The target is the hydrogenase maturation factor HypA from a Chloroflexota bacterium.

Target sequence: MHEGALTEDLFEHVLIHAKEANARRVARVKVTIGALSDATPDSIKFYFDALAPGTLAEGAALEFESAPGLAHCVACNKDVEIDELYAACPDCGAFPLKVTRGNGVYLSSLEVETDEAKHEHIHK

Starting nanobody, numbered sequentially along the chain: QVQLVESGGGSVQAGGSLRLSCAASGVISSFLSVGWFRQAPGKQREFVAAIDSRRGRTYYADSVKGRFTITRDNAKNTMYLQMDSLKPEDTAVYYCNADRALPGDEVQDYWGQGTQVTVSS

All structures and outcomes here are computed predictions, untested by experiment.

## Mutant 1: positions 97 and 103

The binder's CDR3 takes tyrosine in place of Asn97, which hydrogen-bonds to the target's Lys98, and asparagine in place of Pro103, which has no steady partner. Taken together, the edits appear to favor predicted binding, and this mutant becomes the template.

Tyr97 rests against Lys98, and the new asparagine hydrogen-bonds to the target's His13. Either contact could account for the gain.

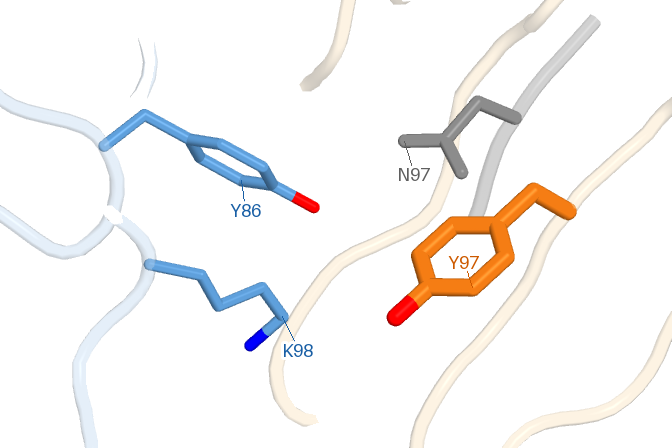
Tyrosine in place of Asn97 near Tyr86 and Lys98, with the old side chain gray, the new one orange and target residues blue. These views use one predicted model apiece and draw its polar contacts as dashes; the description keeps to bonds found in a majority of the models.

## Mutant 2: positions 57, 103 and 107

Glutamate goes in place of Arg57, removing CDR2's salt bridge to the target's Glu84. Proline replaces the binder's Asn103, the partner of His13, and leucine replaces Val107, which grazes the target's Asn103. The variant shows greatly reduced predicted binding, and the template stands.

The model cannot place this binder reliably, so there are no contacts to explain the loss.

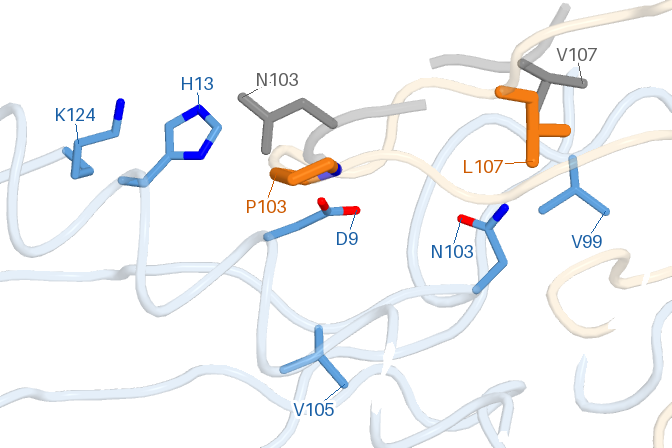
Proline in place of Asn103 and leucine in place of Val107, with target Asp9, His13, Val99 and Asn103.

## Mutant 3: positions 53, 103 and 104

Asparagine goes in place of Ser53, which has no steady contact. Proline again replaces the His13-bonded Asn103, and threonine replaces the binder's Gly104, which brushes the target's Gly104 and Tyr106. The predicted effect on binding is positive, making this the template.

Pro103 lies against Asp9 and His13 on a target helix, Thr104 makes only light contacts, and Asn53 makes no steady ones. The binder's Arg55 gains a hydrogen bond to the backbone of target Asp83. Proline and threonine both restrict backbone motion, which may help shape CDR3.

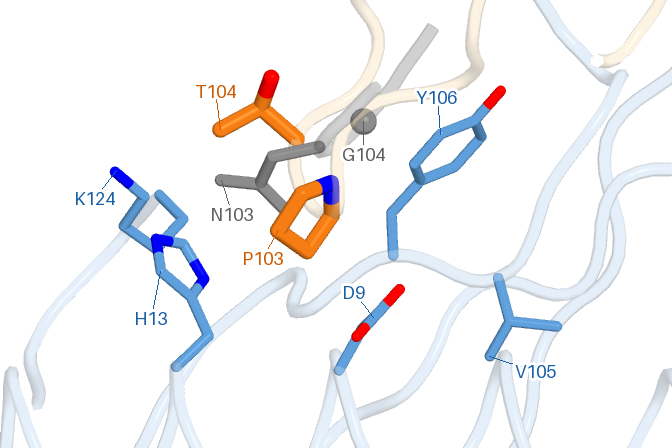
Proline in place of Asn103 and threonine in place of Gly104, with target Asp9, His13 and Tyr106.

## Mutant 4: positions 97 and 104

Asparagine returns in place of Tyr97, which leans on and hydrogen-bonds to the target's Lys98. Glycine returns in place of Thr104, which brushes target His13, Tyr106 and Lys124. Together, the edits appear to disfavor predicted binding, and neither is kept.

Asn97 only skims the target, Gly104 has no steady partner, and Pro103 slips off His13. Lost packing or a looser loop could be responsible.

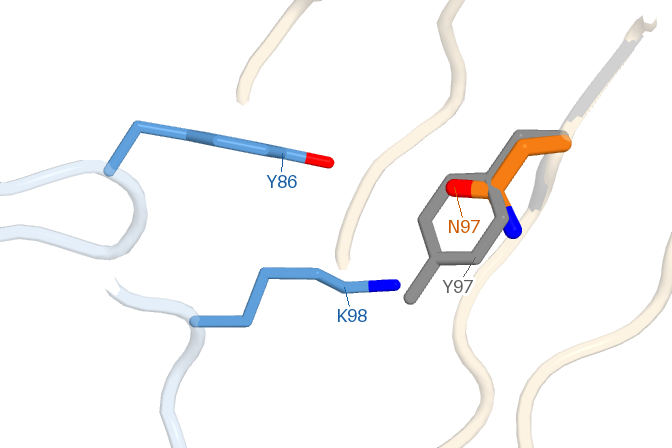
Asparagine in place of Tyr97 near target Tyr86 and Lys98, with the old binder laid onto the new pose.

## Mutant 5: positions 55 and 104

Tyrosine goes in place of Arg55, which forms a salt bridge with the target's Asp38 and bonds to its Asp83 backbone. Serine replaces the lightly touching Thr104. This variant shows reduced binding in the model and is set aside.

Ser104 keeps the same light contacts, while Tyr55 merely lies against Asp38. A neutral ring probably suits this acidic patch less well than arginine does.

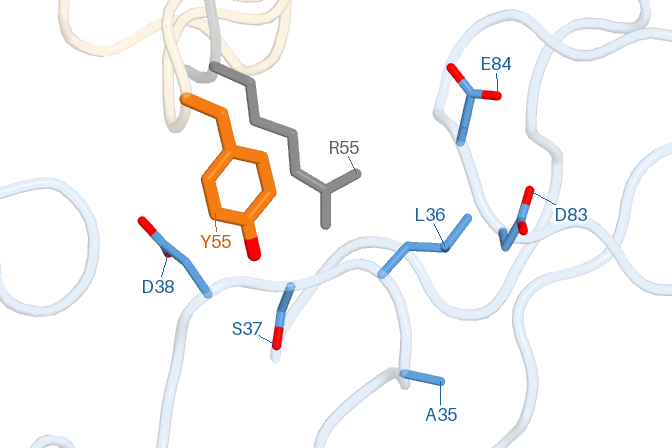
Tyrosine in place of Arg55, with target Asp38, Asp83 and Glu84.

## Mutant 6: positions 29, 57 and 107

CDR1 takes tyrosine in place of Ser29, which has no steady contact. Glutamate replaces Arg57, paired with target Glu84, and threonine replaces Val107, which rests on target Thr100. The computed effect on binding is positive, and all three edits enter the template.

Thr107 is about the size of valine but has a hydroxyl, which hydrogen-bonds to the target's Asn103. That bond may be the benefit, since Tyr29 finds no steady partner and Glu57 sits near the like-charged Glu84.

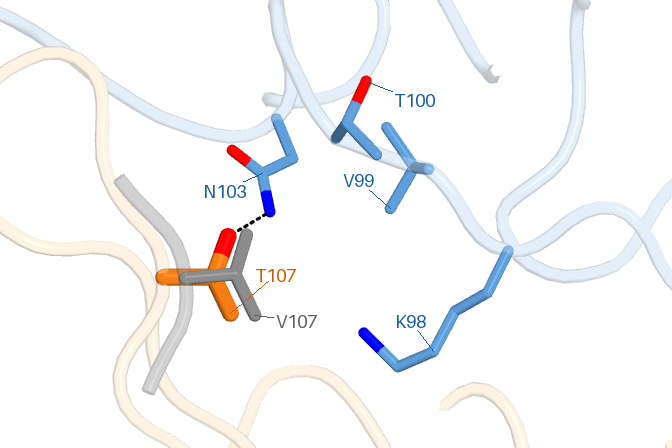
Threonine in place of Val107, with target Val99, Thr100 and Asn103.

## Mutant 7: positions 55 and 105

Phenylalanine goes in place of Arg55, the partner of target Asp38 and Asp83. Arginine replaces Asp105, which forms a salt bridge with the target's Arg101. Taken together, these appear to disfavor modelled binding, so the template is unchanged.

Phe55 lies against Asp38 with no charge to offer. Arg105 reaches target Tyr106 but brings a positive charge beside Arg101. Losing two salt bridges plausibly outweighs the added packing.

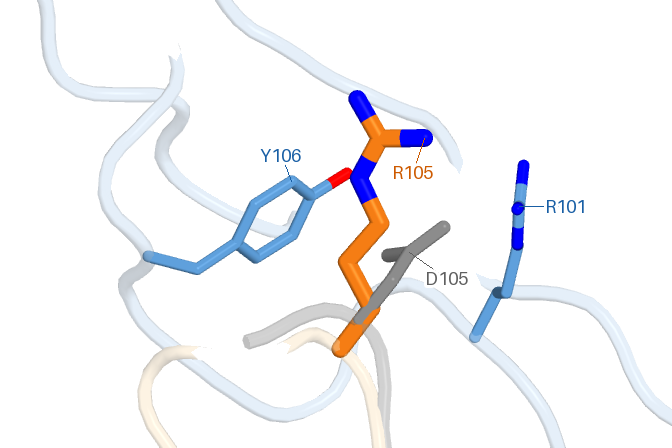
Arginine in place of Asp105, with target Arg101 and Tyr106.

## Mutant 8: positions 52, 99 and 103

Alanine goes in place of Asp52, which rests on target Leu85, and isoleucine in place of Asp99, paired with target Lys98. Valine replaces Pro103, which lies on target Asp9 and His13 and shares a backbone hydrogen bond with target Leu107. The variant shows far weaker predicted binding and is dropped.

No dependable bound structure emerges. Each edit disturbs an existing contact, so none can be singled out.

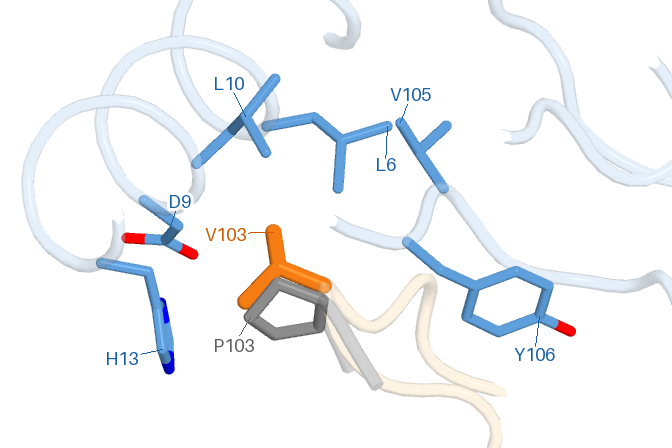
Valine in place of Pro103, with target Asp9, Leu10 and His13.

## Mutant 9: positions 34 and 105

Methionine goes in place of Val34, which has no steady target contact, and glutamate in place of Asp105, the partner of target Arg101. The effect on binding is predicted to be positive, and this mutant becomes the template.

Glu105, one carbon longer, keeps the salt bridge and also lies against target Tyr106. The binder's Arg100 now pairs with target Asp9 and Pro103 reaches target Leu10, while Tyr97 and Asp99 let go of Lys98. The extra reach may seat CDR3 better against the helix, though Met34 could contribute indirectly.

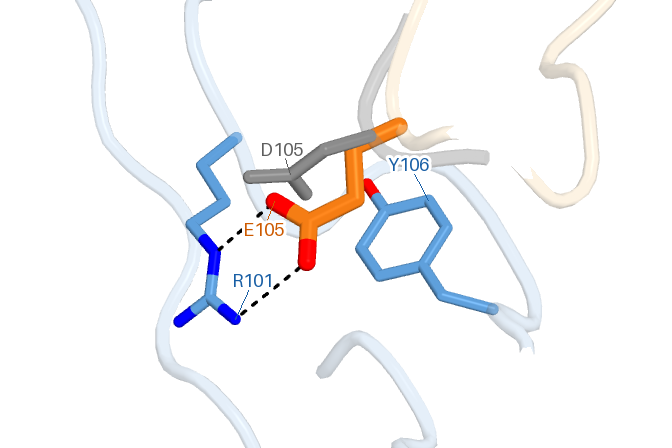
Glutamate in place of Asp105, with target Arg101 and Tyr106.

## Mutant 10: positions 29, 53 and 99

Tryptophan goes in place of Tyr29, which brushes the target's N-terminal residues. Phenylalanine replaces both Asn53, which has no steady partner, and Asp99, which grazes target Tyr86. As a set, the edits appear to disfavor predicted binding and are not kept.

Phe99 rests on target Leu85, but Trp29 only skims Asp9 and Phe53 finds no partner. The contacts do not clearly explain the loss.

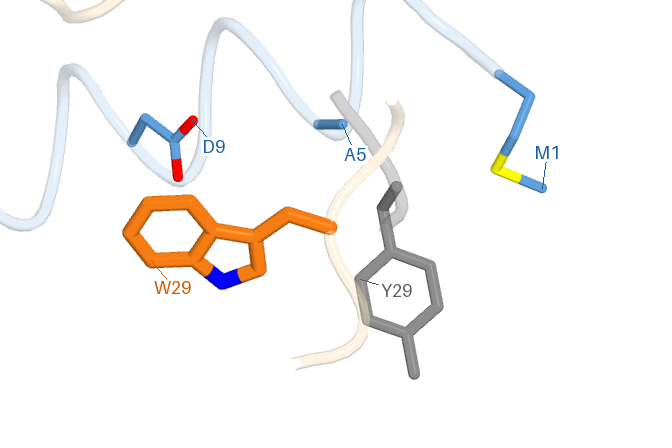
Tryptophan in place of Tyr29, with target Met1, Ala5 and Asp9.

## Mutant 11: positions 28 and 100

Threonine goes in place of Ile28, which has no steady contact, and leucine in place of Arg100, the salt-bridge partner of target Asp9. This variant shows sharply reduced computed binding, and the template stands.

Thr28 grazes Asp9, and Leu100 only brushes the target's Asn103. CDR2 also loses hydrogen bonds to target Asp83 and Glu84. Leucine cannot balance the charge of Asp9, a likely part of the cost.

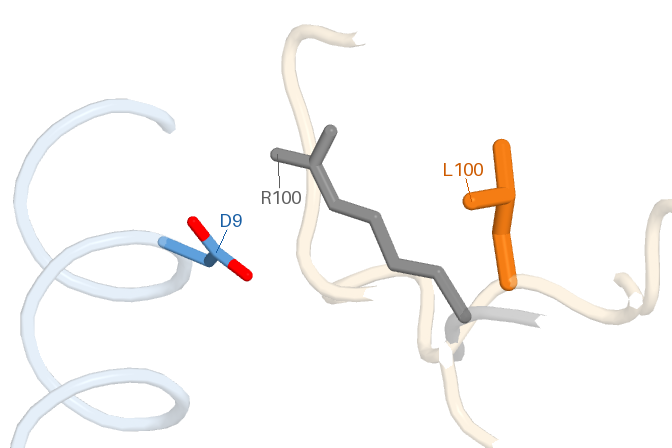
Leucine in place of Arg100, with target Asp9.

## Mutant 12: positions 32 and 33

Isoleucine goes in place of Leu32, which rests on the target's Asn103. Leucine replaces Ser33, which touches and hydrogen-bonds to target Tyr86. The predicted effect on binding is strongly negative, and both edits are discarded.

Ile32 adds contact with target Leu85, but Leu33 meets Tyr86 without a hydrogen bond, and the binder's bonds to Asp83 and Glu84 disappear. The extra bulk may shift the binder against this target loop.

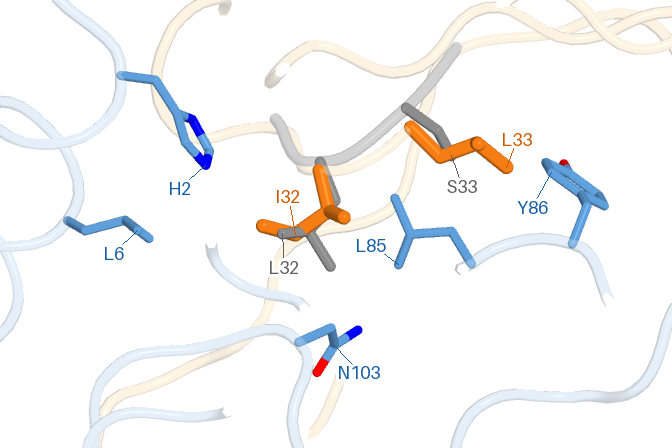
Isoleucine in place of Leu32 and leucine in place of Ser33, with target Leu85, Tyr86 and Asn103.

## Mutant 13: positions 29 and 55

Phenylalanine goes in place of Tyr29, which skims the target's N-terminus, and lysine in place of Arg55, which holds target Asp38 and Asp83. Together, they appear to disfavor predicted binding strongly, leaving the template as it is.

Phe29 has no steady contact. Lys55 keeps the salt bridge but loses the Asp83 backbone bond. Arginine's broad guanidinium group may be better at serving both partners, though the edit at 29 could also matter.

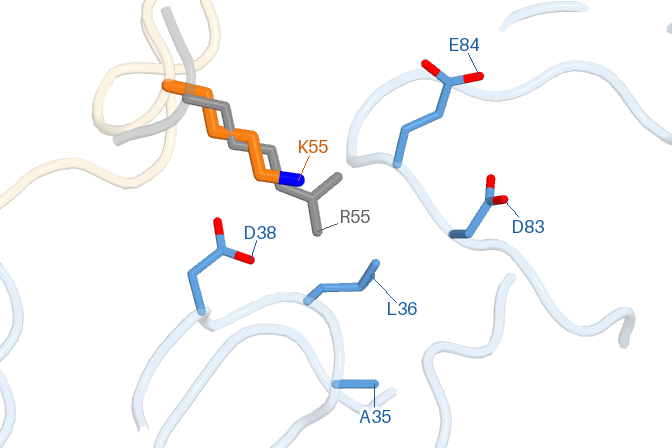
Lysine in place of Arg55, with target Asp38, Asp83 and Glu84.

## Mutant 14: positions 99 and 107

Glutamate goes in place of Asp99, which grazes target Tyr86, and isoleucine in place of Thr107, which hydrogen-bonds to the target's Asn103. The variant shows much weaker modelled binding and is set aside.

Glu99 pairs with target Lys98 and Ile107 rests on target Thr100, but the Asn103 bond is gone, as is Arg55's bond to Asp83. Leucine at 107 also accompanied a large loss, hinting that bulky hydrophobic residues fit poorly here.

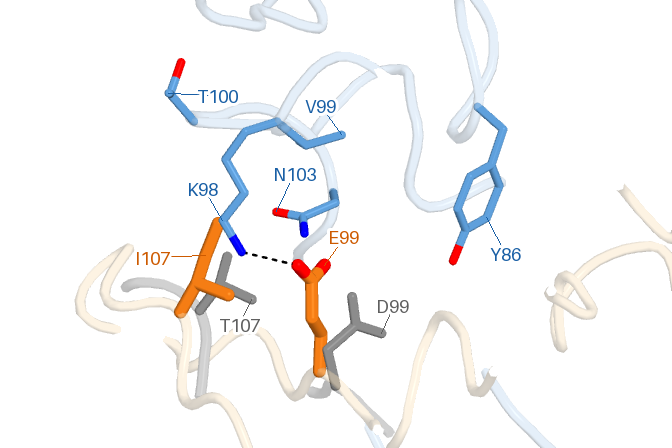
Isoleucine in place of Thr107 and glutamate in place of Asp99, with target Lys98, Thr100 and Asn103.

## Mutant 15: positions 57 and 105

Arginine returns in place of Glu57, which sits near target Glu84, and aspartate in place of Glu105, which contacts target Arg101 and Tyr106. The computed effect on binding is negative, and the template stays.

Arg57 pairs with Glu84 again, and the binder regains its contacts with Lys98. However, Asp105 no longer rests on Tyr106, and Pro103 leaves Leu10. This mirrors mutant 9, suggesting that glutamate's reach matters more than the recovered salt bridges.

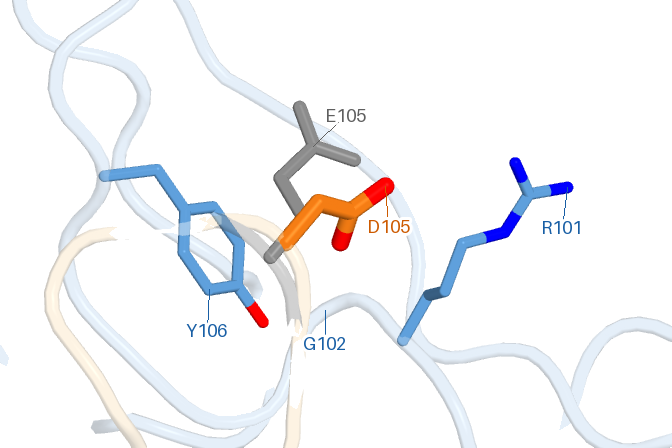
Aspartate in place of Glu105, with target Arg101 and Tyr106.

## What the target wants

The best design overall is mutant 9, with a confidently modelled interface and far better predicted binding than the starting nanobody. It differs from the start by Tyr29, Met34, Asn53, Glu57, Tyr97, Thr104, Glu105 and Thr107.

Final sequence: QVQLVESGGGSVQAGGSLRLSCAASGVIYSFLSMGWFRQAPGKQREFVAAIDNRRGETYYADSVKGRFTITRDNAKNTMYLQMDSLKPEDTAVYYCYADRALPTEETQDYWGQGTQVTVSS

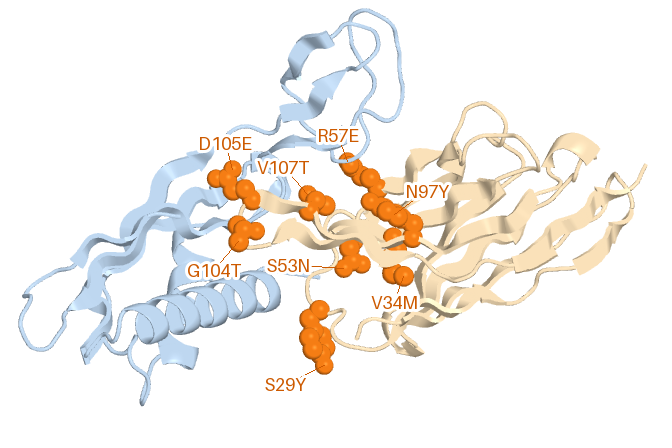
The final complex, with the target pale blue, the binder pale orange and side chains that differ from the start as orange spheres.

The predictions favor a binder that surrounds the target's Tyr86 with small Ser33 and Ala50 and aromatic Phe47 and Tyr59, and that offers arginine at 55 to target Asp38 and Asp83. In CDR3, they favor arginine at 100 for target Asp9, proline at 103 against the helix, glutamate at 105 for target Arg101 and Tyr106, and threonine at 107 for target Asn103. Salt bridges to target Glu84 and Lys98 appear dispensable.

They disfavor aromatic residues or lysine at 55, positive charge at 105, and bulky hydrophobic residues at 33, 100 and 107. Because every mutant combines edits, each of these preferences remains an inference.